A nanobody against RNA polymerase subunit epsilon

The starting design was a 122-residue nanobody set against the strands and adjoining helices of DNA-directed RNA polymerase subunit epsilon from Lactobacillaceae. All structures and binding effects described here were computed rather than measured.

Target: MIYKVLYQPNPQENPKRESTKSLYLNANTEAEVRDLIRDNTSYTVEYIQPLAGKHLEFEQKEPGFKITEFK

Starting nanobody: EVQVVESGGGLVQPGGSLRLSCAASGFPFPFSDYIVGWYRQAPGNQHERVAIIFPDGSTKYPDSVKGRFTISRDNAKNTGYLQMNSLKSEDTAVYYCATEYVYSRSGGGDYWGQGTQVTVSS

A model of the two together, with the target as the first chain:
């Protein structure tokens, strides 16, 4: 399942709207998404949105859409 | 026309309470799919996020207001709320409601109100 993750890239800053970023992950559960972010980044997760159906299709059509892969 | 209008500000004594409202209208997508945030700005400062509520109902607060402020929403009324209790003089600021569509990749569909003044003074 594809998850959209809203996150703060700098954990020491007070959260601001303009500093919130998004990335997309393929995972089986929200818990797996949190584990992937914790294990591979220093990001603070703000929100995790499962994407399916027309919402996924809409976001996939945007230029620069990609699934983030950690290795 | 998309509108976000804050109300409920005013003058209150330290230790008092206020409830702010954020009325949304004309949004191109269901209000329930928007993130709602409350921000405040005092003269000479950058704005600070004091509360945020996501489409799943989860919330976040900075330590400066945690336990005193509560964000909520009523999706049937297209309205967000900020309950402010135990107010302190340092809470004096203009309070803004901001909304963002959750399926926007970055910043798209971002709507702000004009703000409502909150003054905490003895």
């Amino acid at each position: 399942m594809i998850y959209k993750v809203l996150y703060q890239p700098n954990p020491q800053e007070n959260p601001k709207r303009e500093s919130t970023k998004s990335l997309y992950l393929n995972a089986n559960t929200e818990a797996e998404v949190r584990d992937l972010i914790r294990d591979n980044t220093s990001y603070t997760v703000e929100y995790i949105q499962p994407l399916a159906g027309k919402h996924l299709e809409f976001e996939q059509k945007e230029p620069g859409f990609k699934i983030t892969e950690f290795k | 026309e998309v509108q976000v209008v804050e109300s409920g500000g005013g003058l209150v004594q330290p230790g008092g309470s206020l409830r702010l409202s954020c009325a949304a209208s004309g949004f191109p997508f269901p209000f329930s799919d928007y993130i709602v945030g409350w921000y405040r700005q005092a003269p000479g400062n950058q704005h600070e996020r004091v509360a945020i509520i996501f489409p799943d109902g989860s919330t976040k607060y900075p330590d400066s207001v945690k336990g005193r402020f509560t964000i909520s929403r009523d999706n049937a009324k297209n309205t967000g709320y900020l309950q402010m209790n135990s107010l302190k003089s340092e809470d004096t600021a203009v309070y803004y409601c901001a909304t963002e569509y959750v399926y926007s990749r970055s910043g798209g569909g971002d709507y702000w109100g004009q703000g409502t003044q909150v003054t905490v003074s003895s």

Numbering runs sequentially along each chain, not by an antibody scheme. The nanobody's CDR2 lay over target E46 and Y47, while CDR3 made backbone hydrogen bonds to target K4 and reached the helix carrying H55 and E59. Binder Y39, D110 and W112 gathered around target R17, and framework R49 formed a salt bridge with target E46.

The first variant, D56M/Y103S, had much weaker predicted binding than the start. Binder D56 had rested on target Y47, while Y103 had lain against target Q49, L51 and H55, hydrogen bonding to Q49 and H55. No reliable pose emerged. Serine probably cannot cover that patch, though either swap could have been responsible.

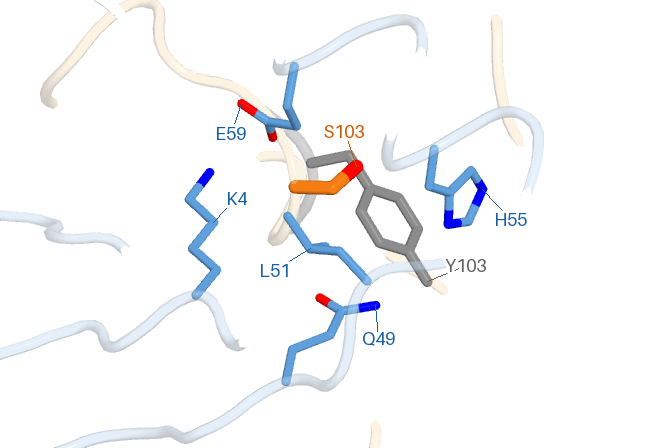
Y103S, with the old side chain gray, the new one orange, and target K4, Q49, L51, H55 and E59 blue. Throughout, dashed lines are the polar contacts of just the one model drawn; the text goes by what most predictions agree on, which may be fewer bonds.

F54N, in CDR2, also weakened predicted binding sharply. The phenylalanine had packed against target E46 and Y47, and with asparagine the nanobody could not be placed confidently. A small polar amide seemed a poor substitute for the ring's broad face.

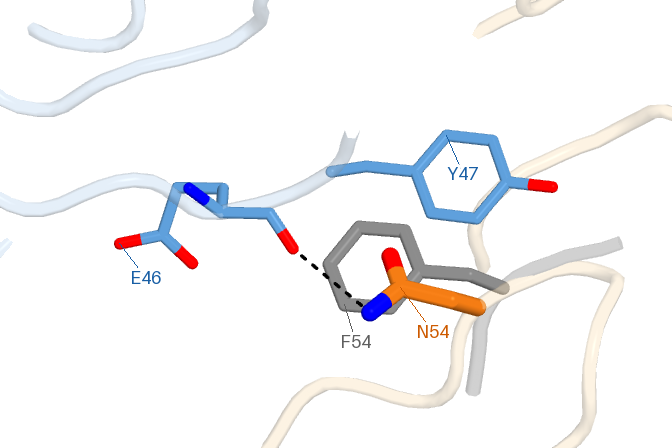
F54N beside target E46 and Y47.

With I35A/R105K, predicted binding was weaker. Binder I35 had only grazed target L6, whereas R105 had contacted target Y24, E59, E62 and F65 and hydrogen bonded to the backbone of E62 and P63. Lysine keeps the charge but lacks arginine's flat, branched tip. That may have mattered, but the pose was uncertain and I35A may have contributed.

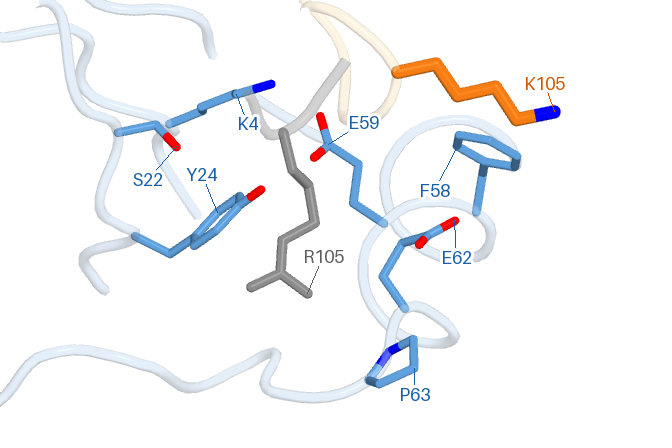
R105K laid onto the earlier pose, near target Y24, E59, E62 and P63.

F54L/Y103Q was predicted to bind far more weakly. It removed one ring from target E46 and Y47 and another from target Q49, L51 and H55, leaving no dependable pose. Lost aromatic packing at either site was a plausible cause.

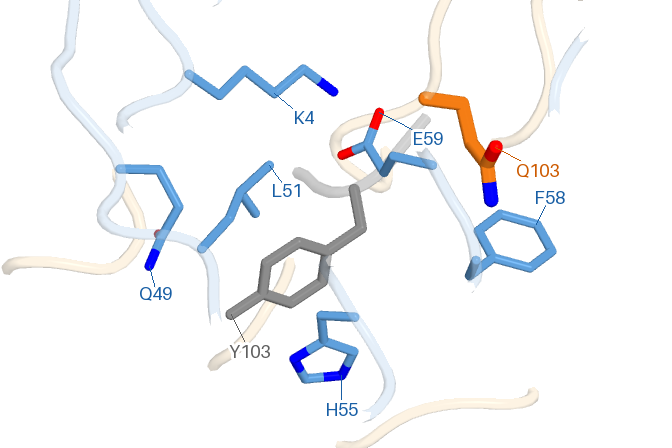
Y103Q laid onto the earlier pose, near target Q49, L51 and H55.

E100W/R105H strengthened predicted binding and became the running best. In CDR3, E100 had scarcely reached target R17, but tryptophan packed against it, a pairing that can favor a cation over an aromatic face. Binder H105 kept contact with target Y24, E59 and E62 without arginine's bonds to the backbone. The new packing may have outweighed that loss, although neither swap was tested alone.

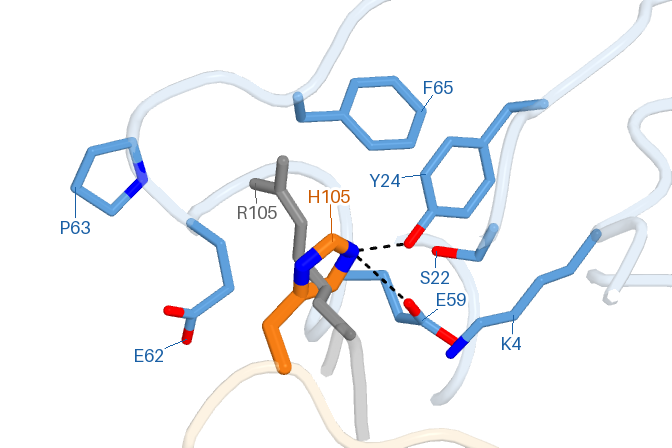
R105H among target Y24, E59, E62, P63 and F65.

Adding S58K to that design made predicted binding weaker. The CDR2 serine had just brushed target Y47, while lysine brought a positive charge close to target R34. Repulsion was the likely cost, even though binder K60 gained a salt bridge to target E46 and a hydrogen bond to the backbone of target V45.

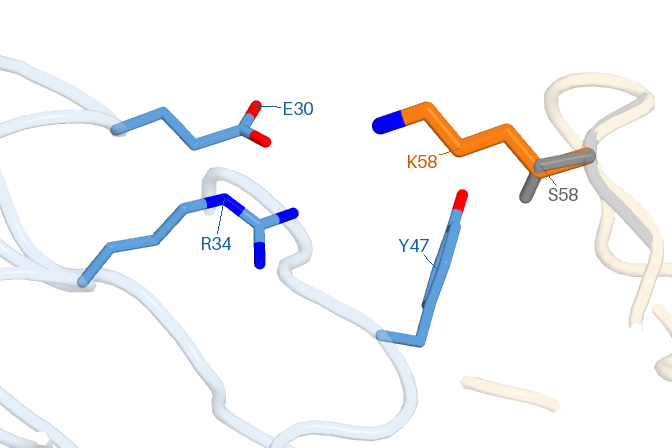
S58K with target E30, R34 and Y47.

V102L/Y103F gave stronger predicted binding, and both swaps were carried forward. Leucine preserved the backbone bond to target K4 and the packing on Y47 and Q49. Phenylalanine stayed on target Q49, L51 and H55, giving up a hydrogen bond to Q49. Elsewhere, binder F29 met target F58, binder Y39 met target R17 and binder S104 bonded to target E62, while binder P55 left target Y47. The more hydrophobic pair may have seated the loop better.

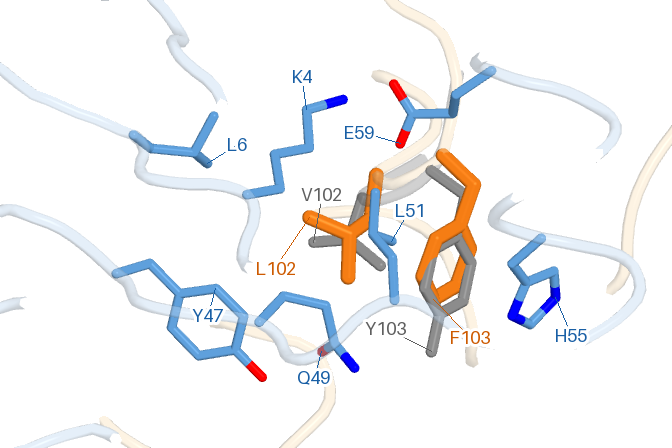
V102L/Y103F against target K4, Y47, Q49, L51 and H55.

F54L alone left predicted binding much weaker than in the new running best. Without the ring on target E46 and Y47, there was no convincing pose. Since asparagine had fared similarly, the site appeared to need phenylalanine's size and flat shape, beyond simple hydrophobicity.

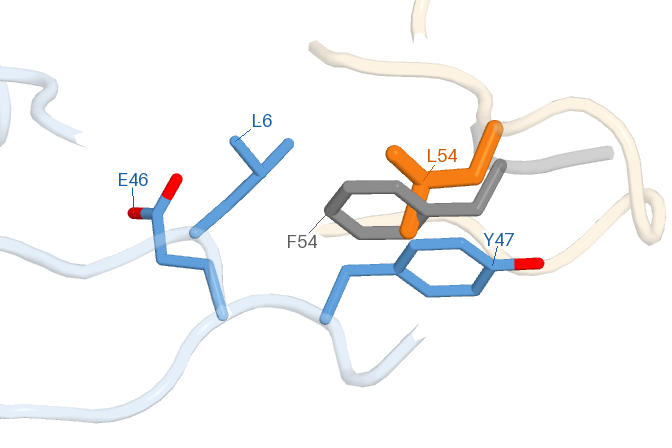
F54L near target L6, E46 and Y47.

Predicted binding was also far weaker with F103M. Methionine touched the same target residues, Q49, L51 and H55, but binder S106 lost its hydrogen bond and packing with target E62. Perhaps a flexible chain braced the loop less well than a ring, though the contacts only partly explained so large a drop.

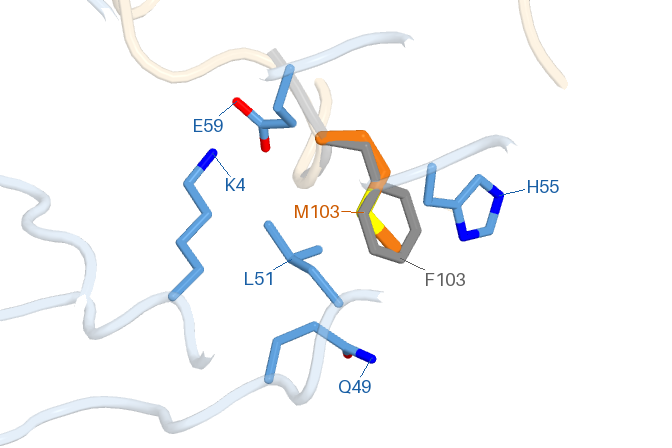
F103M beside target Q49, L51 and H55.

For W100R/S104R, the prediction was weaker binding. Binder position 100 traded packing on target R17 for a hydrogen bond to target S22. R104 kept its backbone bond to target K4, packed on F58 and formed a salt bridge with E62. Binder H105 gained hydrogen bonds too, but F29 and S106 lost their hold on target F58 and E62, respectively. The new polar contacts apparently did not repay the lost packing.

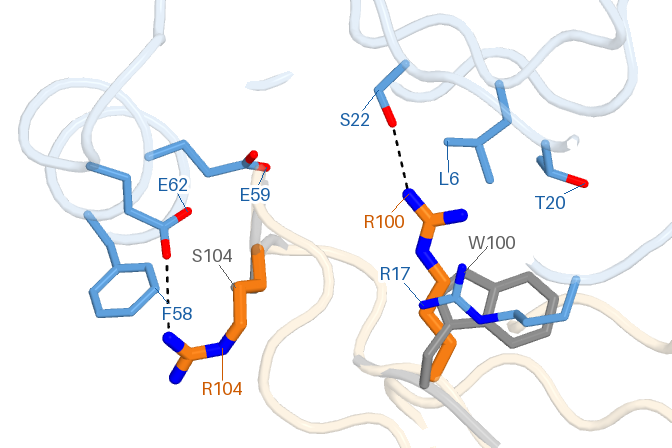
W100R/S104R with target R17, S22, F58 and E62.

D56Y/Y101T weakened predicted binding greatly. Binder D56 had lain on target Y47, and Y101 had only skimmed target H55 and F58. With no trustworthy pose, the cause remained open: tyrosine might have crowded CDR2, or threonine might have altered the shape of CDR3.

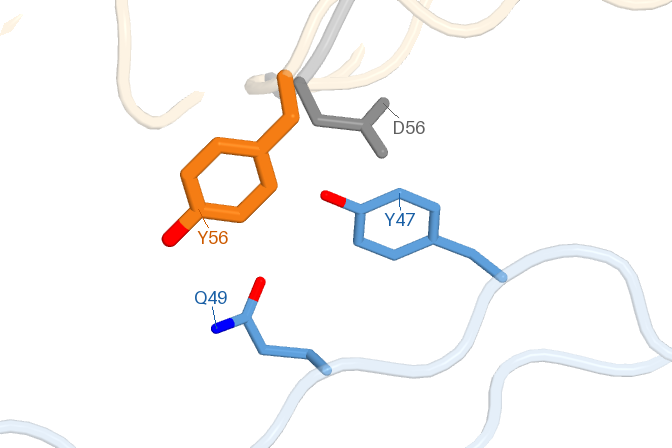
D56Y laid onto the earlier pose, near target Y47 and Q49.

Much weaker predicted binding followed L102H/F103Q as well. The two hydrophobic side chains had covered target Y47, Q49, L51 and H55, and their polar replacements yielded no settled pose. This suggested that the patch favors nonpolar cover despite its own polar groups.

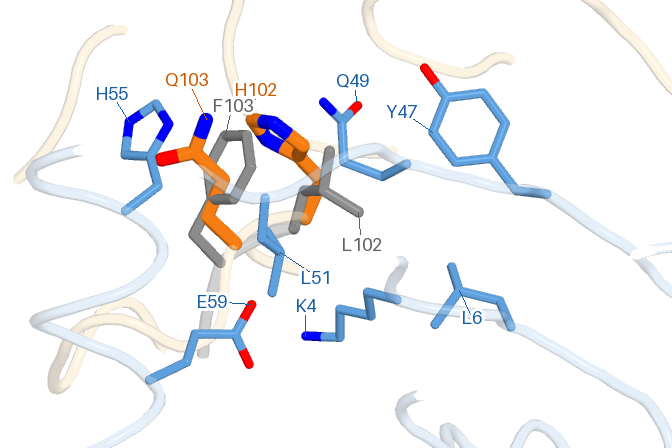
L102H/F103Q laid onto the earlier pose, near target Y47, Q49, L51 and H55.

G107L made predicted binding stronger and joined the running best. Neither glycine nor leucine held a steady contact with the target. Nearby, however, binder H105 gained hydrogen bonds to target Y24, E59 and E62 while losing its packing on Y24. The effect was presumably indirect, with a less flexible CDR3 presenting the histidine better.

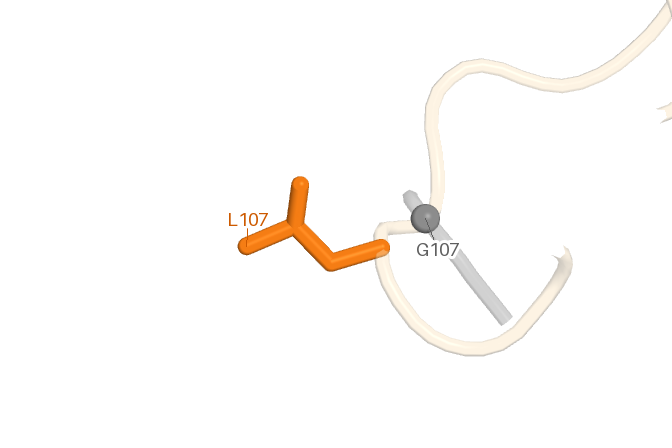
G107L, with no target residue close enough to be drawn.

Against that design, K60T/F103Y had far weaker predicted binding. Binder K60 had leaned on target E46, and F103 on target Q49, L51 and H55, but the variant could not be placed reliably. Tyrosine had been tolerated at 103 earlier, which cast suspicion on losing the lysine beside an acidic residue, although the surrounding loop had since changed.

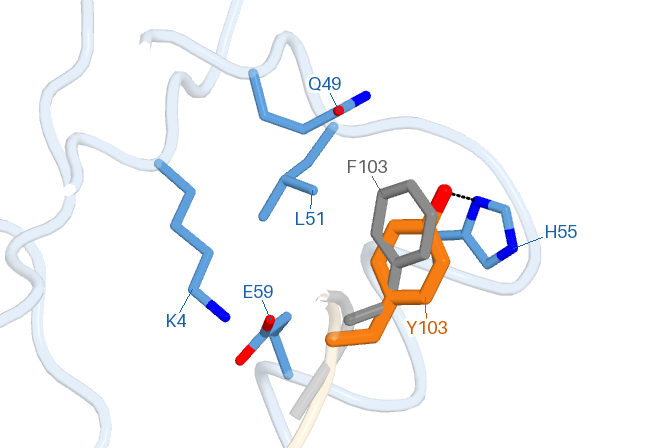
F103Y near target Q49, L51 and H55.

D33N/L102Y was predicted to bind much more weakly. D33, in CDR1, had made only glancing contact with target H55, whereas L102 had sat on target Y47 and Q49 with its backbone bonded to K4. Tyrosine may have been too bulky there, but the pose was unresolved and the swaps were not separated.

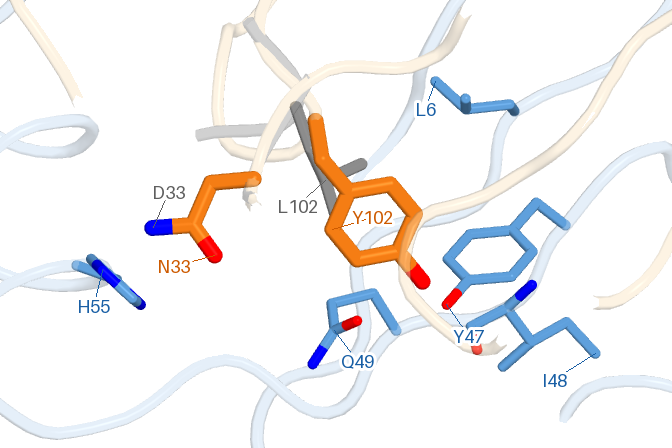
D33N/L102Y laid onto the earlier pose, near target Y47, Q49 and H55.

With D110Y, predicted binding became weaker. Tyrosine still packed on target R17 but could not make aspartate's salt bridge. Framework Y39, Q46 and H47 also lost their contacts with target K16, though binder P55 returned to target Y47. The negative charge probably helped secure this edge of the interface.

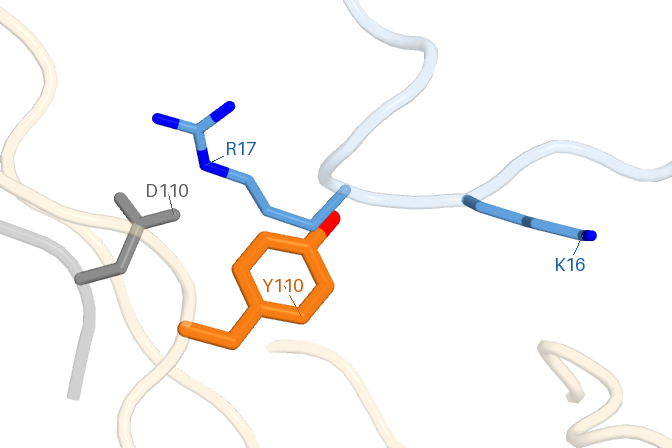
D110Y beside target K16 and R17.

The best design overall carried E100W/V102L/Y103F/R105H/G107L, with a confidently modelled interface and much stronger predicted binding than the start.

Final nanobody: EVQVVESGGGLVQPGGSLRLSCAASGFPFPFSDYIVGWYRQAPGNQHERVAIIFPDGSTKYPDSVKGRFTISRDNAKNTGYLQMNSLKSEDTAVYYCATWYLFSHSLGGDYWGQGTQVTVSS

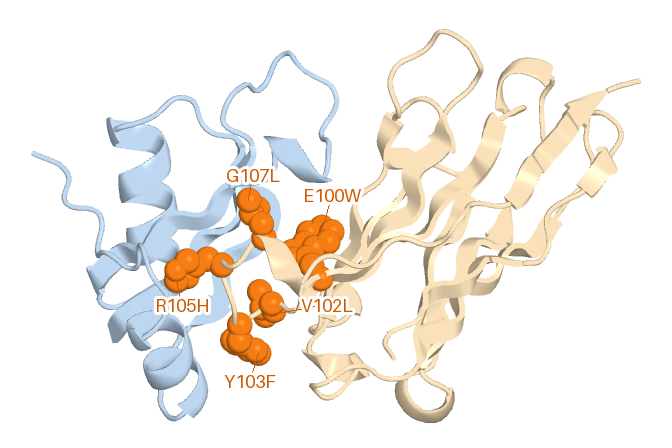
The whole final complex, with the target pale blue, the binder pale orange and side chains that differ from the start as orange spheres.

The predictions favored a binder that covers the target's E46, Y47, Q49, L51 and H55 with well-fitted hydrophobic side chains: phenylalanine at binder 54, a medium aliphatic residue such as leucine at 102, and an aromatic ring at 103, phenylalanine in the best design. Around target R17, they favored aromatic packing together with a negative charge, supplied by binder W100 and D110. Near target Y24, E59 and E62, the preferred arrangement was a hydrogen-bonding histidine at binder 105, apparently helped by leucine at 107. The gains at 100 and 105, and at 102 and 103, came in pairs and cannot be assigned to single swaps.

The predictions argued against replacing the binder's rings at 54 or 103 even with hydrophobic chains, removing the acid at 110, or putting a positive charge at 58 beside target R34. Less directly, they supported keeping binder K60 next to target E46 and avoiding polar or bulky aromatic side chains at 102.